Researcher: The target is ribonuclease P protein component 4 from an unclassified Candidatus Micrarchaeota.

Target sequence: MQKRRDSKITIVVRERVEILLSEAHKIAKSNLVRAKRYIKLARRLAEKYRVRFTRVQKMHFCKKCNTPFVPGHNVKIGFDLRAHQIIYECKNCRAVIKFPYKKRKLHKQ

Starting nanobody, numbered sequentially: EVQLVESGGGLVQTGDSLRLSCAASGSFNKFSTPAWFRQAPGKQRELVARVIAFDITEYADFAKVRFTISRDTAKQTVYLQMSSLRPEDTAVYYCAVTRLGKTYWGQGTQVTVSS

Computed backbone of the complex, before any changes:
């Protein structure tokens, strides 16, 4: 496997992506149009510099319509315990997004 | 870069409650995923509780009724509320925070539960 070298540009891009995601969430209830624009900008920036979103970051917005998820407001969160999946339903665009989670009894090391 | 300091451990009796705190420094935000682990003497370190996203949490079977993980992002603090403590809960408890794919660990706090 090729060793990845993080450039100073990649580090800066990751920080800017996180800032855009955070700003989107601050205004998600009050200005959804601008909030979606911030998510879209974060995604374009990440794509341009080939920076992947973390799993946690992906769980904070709708990949279909760029809505920043705010529990209790614009996303329905459920569980499929048999499949070990977290189920998000975006209330803005009705997309259903599934996130697997690890079993609760983890083995360390 | 995140630095973590646990506090709130100590000697308590069976049945007592105890709240552990973990002060985080550096960039701790809603995209960070805090966790608590514990390690008893002669045993492997094991997950106690983890925040997956928002307030979605994952608990070990022994913890899901008696323990509650929480966080206060404004105070940059992670908590573990423990109730109905038992002697088998005696361990060093470690705070962990994962951010941007990297996991940071505290030094641990001792919890001792006497019978």
């Amino acid at each position: 496997m090729q060793k990845r070298r993080d450039s100073k540009i990649t580090i800066v891009v990751r920080e800017r992506v996180e800032i855009l995601l955070s700003e989107a969430h601050k205004i998600a209830k009050s200005n959804l149009v601008r909030a979606k624009r911030y998510i879209k900008l974060a995604r374009r920036l990440a794509e341009k510099y080939r920076v992947r979103f973390t799993r946690v970051q992906k769980m904070h917005f709708c990949k279909k319509c760029n809505t920043p998820f705010v529990p209790g407001h614009n996303v329905k969160i459920g569980f499929d315990l048999r499949a070990h999946q977290i189920i998000y339903e975006c209330k803005n665009c009705r997309a259903v997004i599934k996130f697997p989670y690890k079993k609760r009894k983890l083995h360390k090391q | 870069e995140v630095q973590l300091v646990e506090s709130g451990g100590g000697l308590v009796q069976t049945g007592d409650s105890l709240r552990l705190s973990c002060a985080a420094s550096g960039s701790f935000n809603k995209f960070s995923t805090p966790a608590w682990f514990r390690q008893a003497p002669g045993k492997q370190r094991e997950l106690v509780a983890r925040v997956i996203a928002f307030d979605i949490t994952e608990y070990a079977d022994f913890a899901k009724v008696r323990f509650t993980i929480s966080r206060d992002t404004a105070k940059q603090t992670v908590y573990l509320q423990m109730s109905s403590l038992r002697p088998e809960d005696t361990a060093v408890y470690y705070c962990a925070v994962t951010r941007l794919g990297k996991t940071y660990w505290g030094q641990g706090t001792q919890v001792t539960v006497s019978s």

All structures and binding effects here are computed rather than measured, and may be mistaken.

Should Ala53Val go into the affinity-maturation round?

Modeller: Yes; it is predicted to boost binding, and becomes the incumbent. In the binder's CDR2, Ala53 rests against target Met59. Valine keeps that contact and also reaches target Val56, probably filling a hydrophobic patch better, though neighbouring contacts rearrange too.

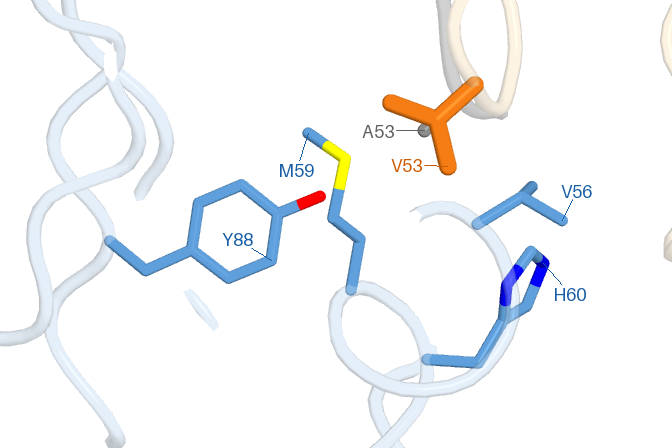
Ala53Val near Val56 and Met59, with the old side chain gray, the new one orange and target residues blue. In every panel, a dashed line is a polar contact in that particular model; some don't hold up in repeat predictions, and the text doesn't count them.

Researcher: Evaluate Phe31Tyr: better binder, worse binder, or equivalent?

Modeller: Worse, by prediction. Phe31, in CDR1, lies against the target's Glu18, Leu21, Ser22, His25 and His60. Tyrosine adds hydrogen bonds to His25 and the backbone of Leu21 and Ser22, so the contacts don't readily explain the decline.

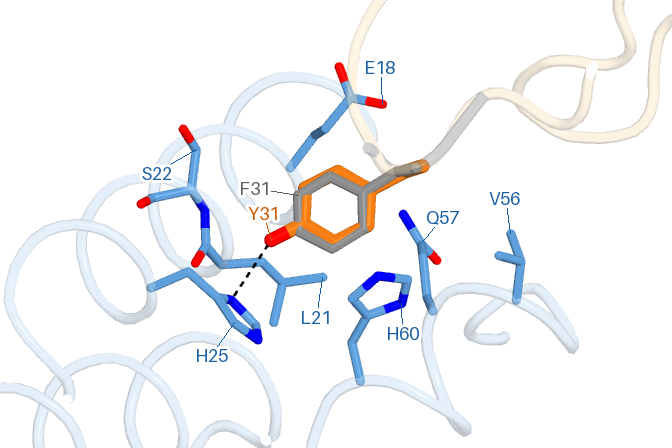
Phe31Tyr with target Leu21, Ser22 and His25.

Researcher: What would you expect from Ile52Met?

Modeller: Weaker binding, likely. Ile52, in CDR2, sits against target Met59, whereas methionine only grazes target Val56, Ile86 and Leu106. A flexible chain may fit less snugly than a branched one.

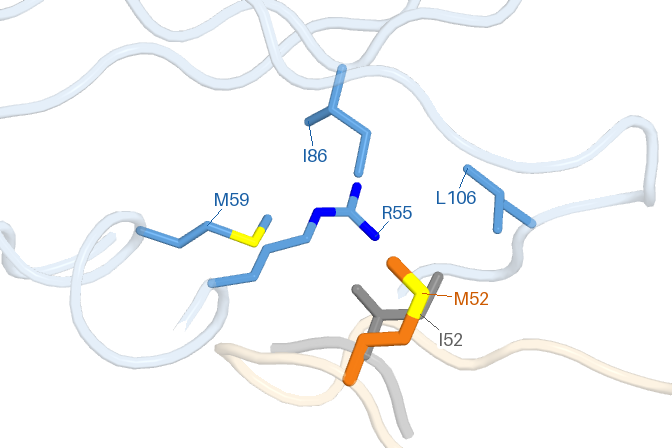
Ile52Met with target Met59, Ile86 and Leu106.

Researcher: Should Val53Ser go forward?

Modeller: No; it is predicted to undermine binding badly. Serine still meets target Met59 but loses Val56. Alanine also lacks that reach, which supports the idea that this spot rewards nonpolar bulk.

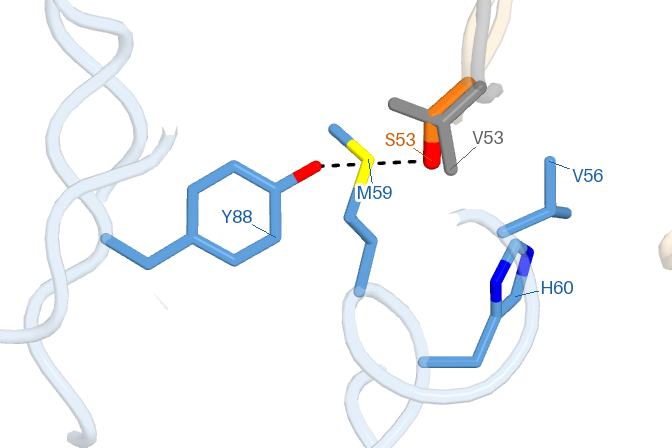
Val53Ser with target Val56 and Met59.

Researcher: Is Thr57Ser better, worse or equivalent?

Modeller: Far worse in the predictions. Thr57, in CDR2, hydrogen-bonds to the backbone of target His107 through both its backbone and its side chain. Serine could in principle do the same, yet no reliable binding arrangement emerges. Threonine's methyl may help hold the local shape.

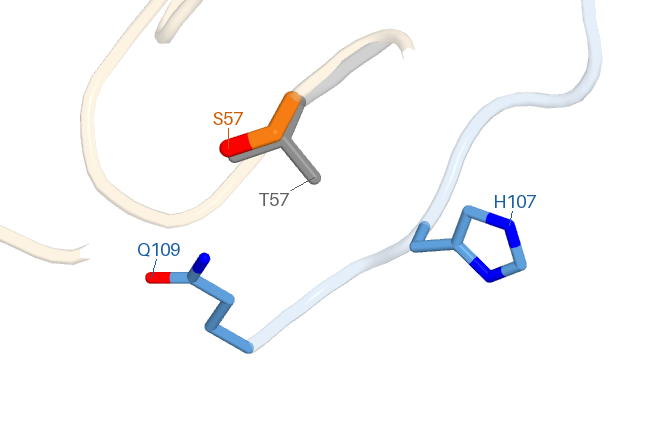
Thr57Ser overlaid on the earlier pose, near target His107 and Gln109.

Researcher: What should I expect with Leu100Thr?

Modeller: Expect weaker binding. Leu100, in CDR3, leans on target Arg14, while threonine merely brushes target Thr54. It is probably too short to reach the arginine.

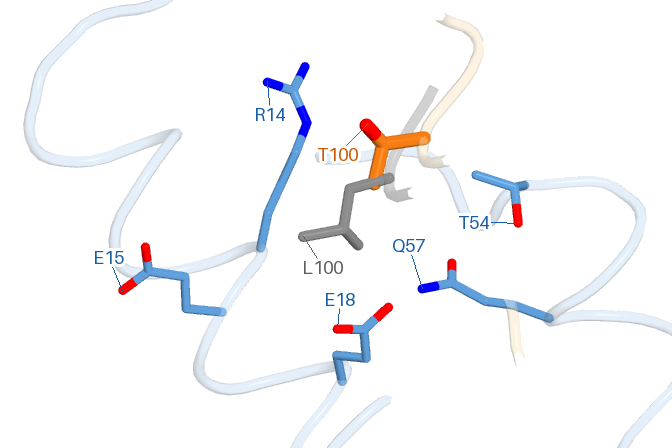
Leu100Thr with target Arg14 and Thr54.

Researcher: Does Gly101Arg belong in the maturation round?

Modeller: Yes; modelled binding improves, and this candidate becomes the incumbent. Gly101, in CDR3, hardly meets target Thr54. Arginine lies along it and hydrogen-bonds to the backbone of target Arg52 and Phe53. Its length and hydrogen-bond donors seem to suit that loop's carbonyls.

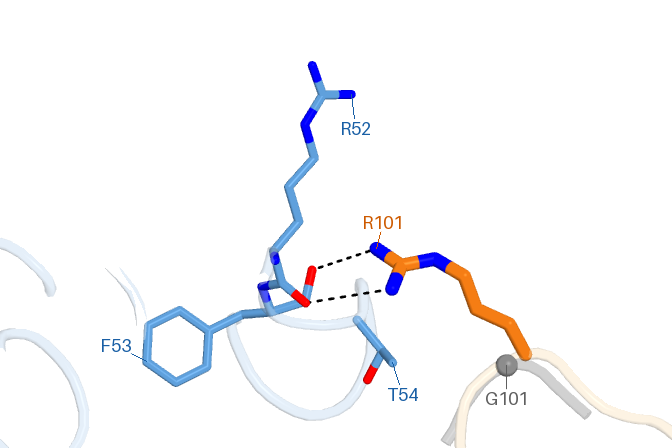
Gly101Arg with target Arg52, Phe53 and Thr54.

Researcher: How does Phe31Met compare with the incumbent?

Modeller: It is predicted to be far worse. Methionine leaves the ring's site around target Leu21 and His60 and turns up against Val12 and Tyr49. Binder Asn29 also loses its hydrogen bond to target Glu18. Hydrophobicity alone seems insufficient to anchor CDR1.

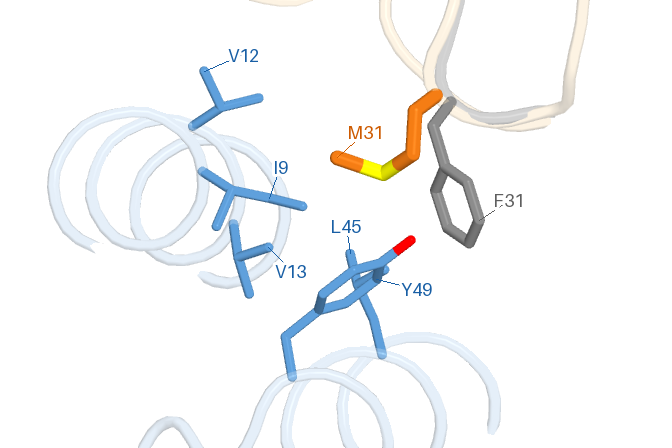
Phe31Met near target Val12 and Tyr49, with the old binder overlaid on the new pose.

Researcher: What would you expect from Phe31Tyr now that Arg101 is present?

Modeller: Expect much weaker binding. Tyrosine again hydrogen-bonds to target His25 and the Leu21 and Ser22 backbone, and it loses phenylalanine's contact with Gln57. Those small changes don't account for so large a drop.

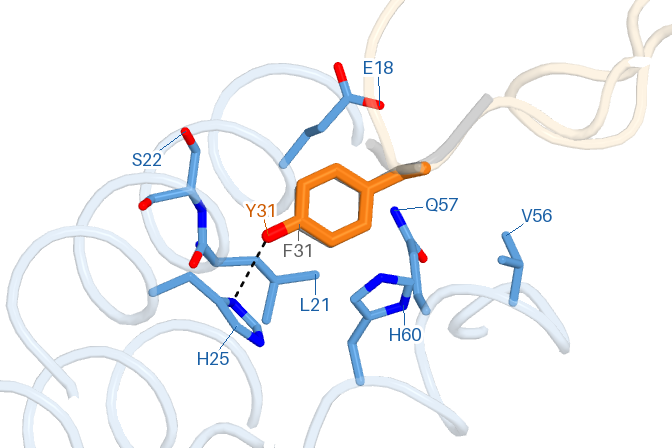
Phe31Tyr with target Leu21, Ser22, His25 and Gln57.

Researcher: Should Asn29Trp go into the round?

Modeller: No; it lowers predicted binding. Asn29, in CDR1, hydrogen-bonds to target Glu18, and tryptophan finds no lasting contact. A small polar donor apparently serves that carboxylate better.

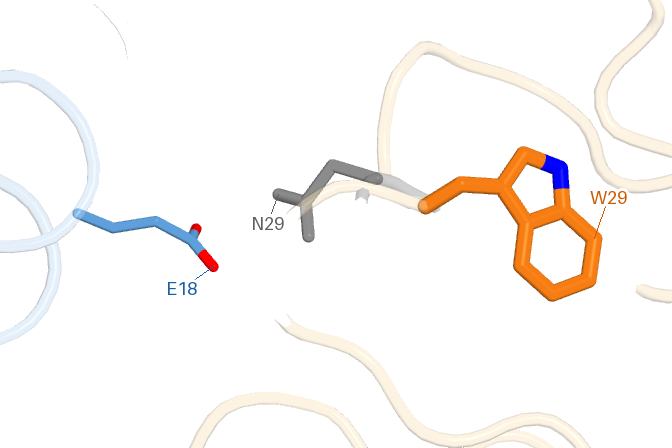
Asn29Trp with target Glu18.

Researcher: Evaluate Phe54Leu + Ile56Met.

Modeller: A far worse binder, as modelled, with no dependable placement on the target. In the incumbent's CDR2, Phe54 nestles among target His60, Phe69, Pro71, Ile77 and Tyr88, while Ile56 meets Phe79 and Ile86. This largely nonpolar surface may need those particular shapes, but neither swap can be blamed individually.

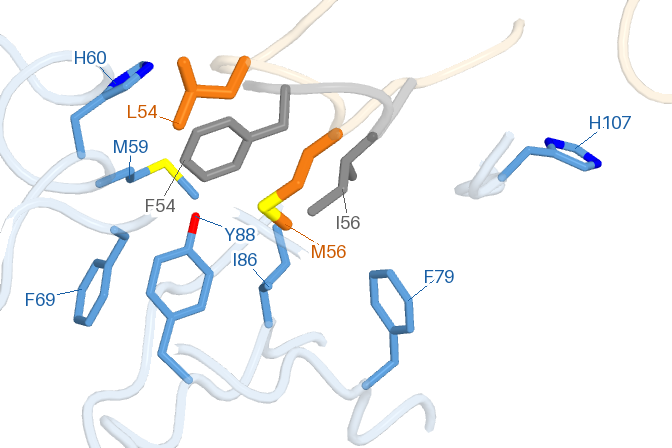
Phe54Leu + Ile56Met overlaid on the earlier pose, near target Phe69, Phe79, Ile86 and Tyr88.

Researcher: What would happen with Glu58Asp?

Modeller: Much weaker binding is expected. Glu58, in CDR2, forms a salt bridge with target Arg104. Aspartate keeps the charge, but the complex becomes too uncertain to read. Its shorter reach may matter.

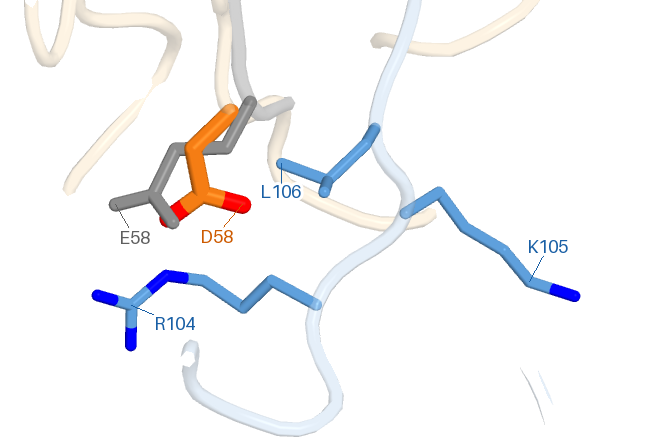
Glu58Asp overlaid on the earlier pose, near target Arg104 and Leu106.

Researcher: Is Thr33Glu worth taking forward?

Modeller: No; predicted binding falls. Like Thr33 in CDR1, glutamate touches target Val56, and it adds a salt bridge to Arg55. However, binder Phe31 loses target His25. The new charge pair may not repay that disturbance or the cost of shedding water.

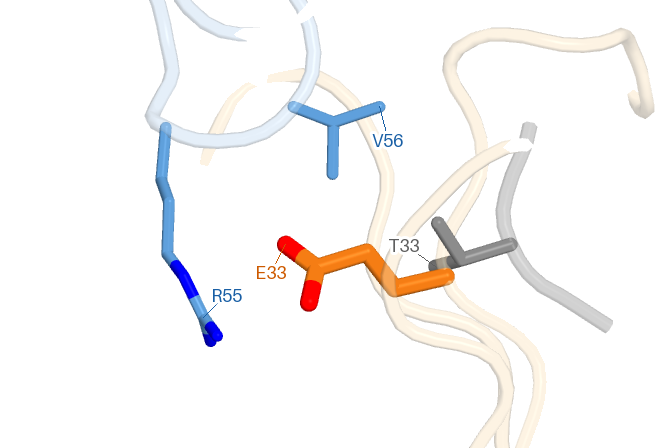
Thr33Glu with target Arg55 and Val56.

Researcher: Phe31Glu: better, worse or equivalent?

Modeller: Far worse, computationally. The nanobody docks differently, with Glu31 forming a salt bridge to target Lys48 and a hydrogen bond from its backbone to Arg16. A carboxylate presumably cannot replace a ring beside target Leu21 and the acidic Glu18.

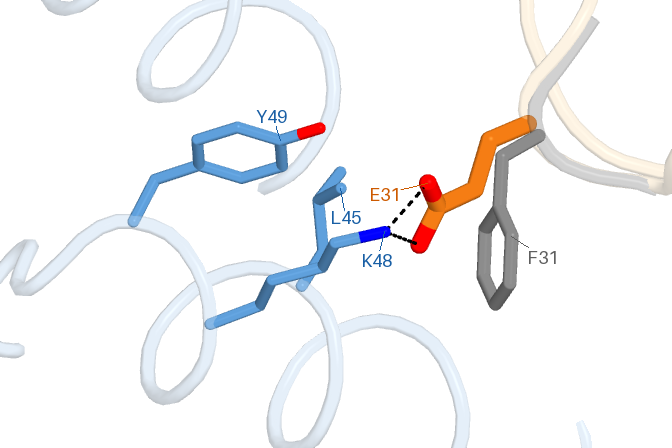
Phe31Glu near target Lys48 and Tyr49, with the old binder overlaid on the new pose.

Researcher: And what would you expect from Phe31Leu?

Modeller: Much weaker binding, likely. The nanobody again relocates, putting Leu31 against target Val13 and Tyr49, with its backbone bonded to Arg16. Methionine, glutamate and leucine all abandon the original site, suggesting that it needs an aromatic ring.

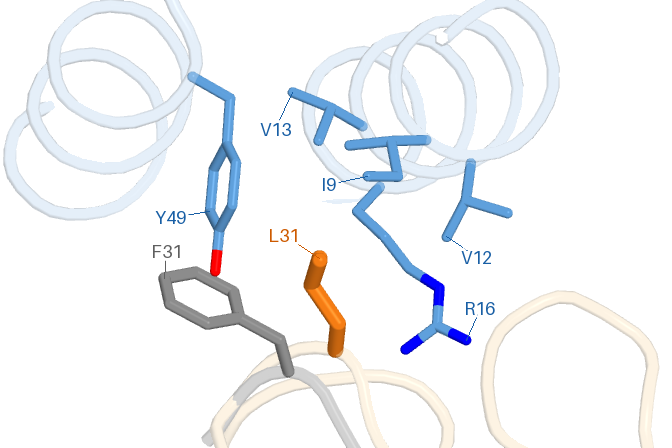
Phe31Leu near target Val13, Arg16 and Tyr49, with the old binder overlaid on the new pose.

Researcher: Should Tyr59Ile enter the round?

Modeller: No; it is predicted to hurt binding severely. Tyr59, in CDR2, rests on target His107, and with isoleucine no trustworthy complex forms. The flat ring may help steady the target's C-terminal stretch.

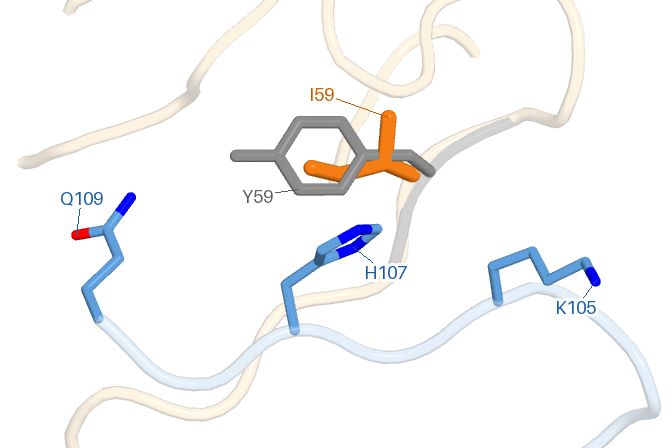
Tyr59Ile overlaid on the earlier pose, near target His107.

Researcher: How do you rate Lys30Ile?

Modeller: A better binder by prediction, and the new incumbent. Lys30, in CDR1, touches target His25 and His60; isoleucine keeps only His25. Binder Ile52 also loses target Met59, and binder Arg99 its salt bridge to Glu15, so contacts don't explain the gain. Removing a positive charge near a basic target might help.

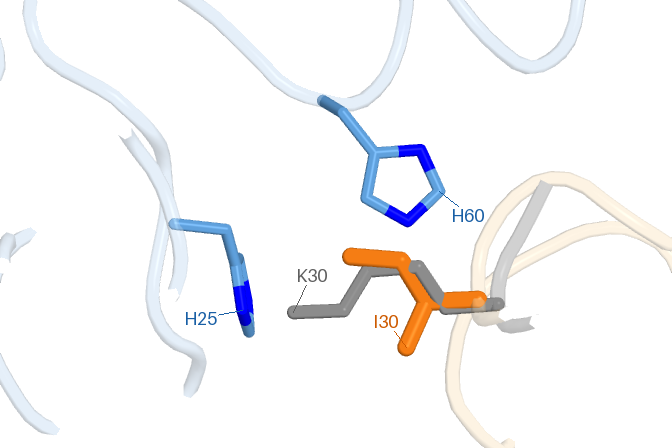
Lys30Ile with target His25 and His60.

Researcher: What would you expect from Phe31Tyr + Glu58Trp?

Modeller: Expect stronger binding; both swaps are kept. The nanobody shifts, and Tyr31 retains the ring's contacts while hydrogen-bonding to the backbone of target Leu21 and Ser22, this time without a bond to His25. Trp58 lies against target Leu106, where Glu58 touched Arg104, and binder Arg99 regains target Glu15. Tyrosine alone fares worse in earlier backgrounds, but tryptophan has no separate test and Ile30 is now present, so neither swap gets sole credit.

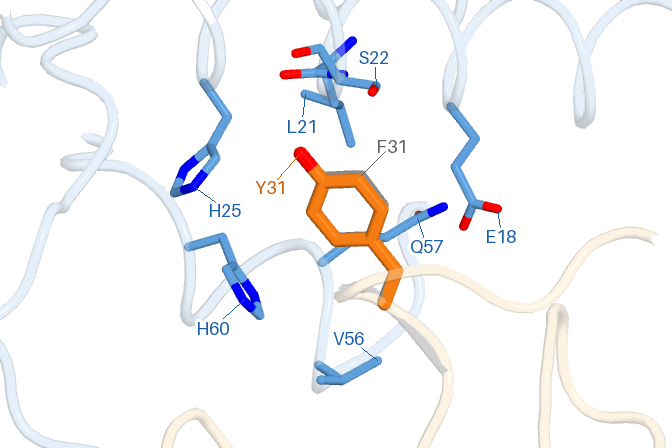
Phe31Tyr with target Leu21, Ser22, Gln57 and His60.

Researcher: Which candidate is best overall?

Modeller: This one, carrying Lys30Ile + Phe31Tyr + Ala53Val + Glu58Trp + Gly101Arg. It is predicted to bind far better than the start, with a confidently modelled interface.

Final sequence: EVQLVESGGGLVQTGDSLRLSCAASGSFNIYSTPAWFRQAPGKQRELVARVIVFDITWYADFAKVRFTISRDTAKQTVYLQMSSLRPEDTAVYYCAVTRLRKTYWGQGTQVTVSS

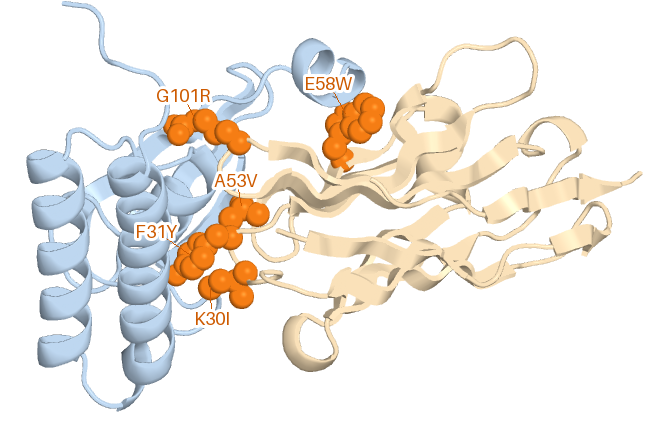
The whole final complex, target pale blue and binder pale orange, with side chains that differ from the start as orange spheres.

Researcher: What does this target want from a binder?

Modeller: The predictions favor an aromatic ring at binder position 31, against target Leu21, Ser22 and His60, with tyrosine preferred only alongside Ile30 and Trp58. In CDR2 they favor nonpolar side chains: Val53 on target Met59, Phe54 and Ile56 on the surface around Phe69, Phe79 and Tyr88, and Trp58 on Leu106. Around these, binder Asn29 and Arg99 engage target Glu18, Leu100 covers Arg14, and Arg101 reaches the backbone of Phe53.

They disfavor nonaromatic residues at 31, serine at 53, methionine at 52, tryptophan at 29, and shortening at 58 or 100. Thr57 and Tyr59 also look worth keeping, although their His107 contacts are absent from the final model. An extra hydrogen bond or salt bridge, as with Glu33, does not by itself mean better predicted binding.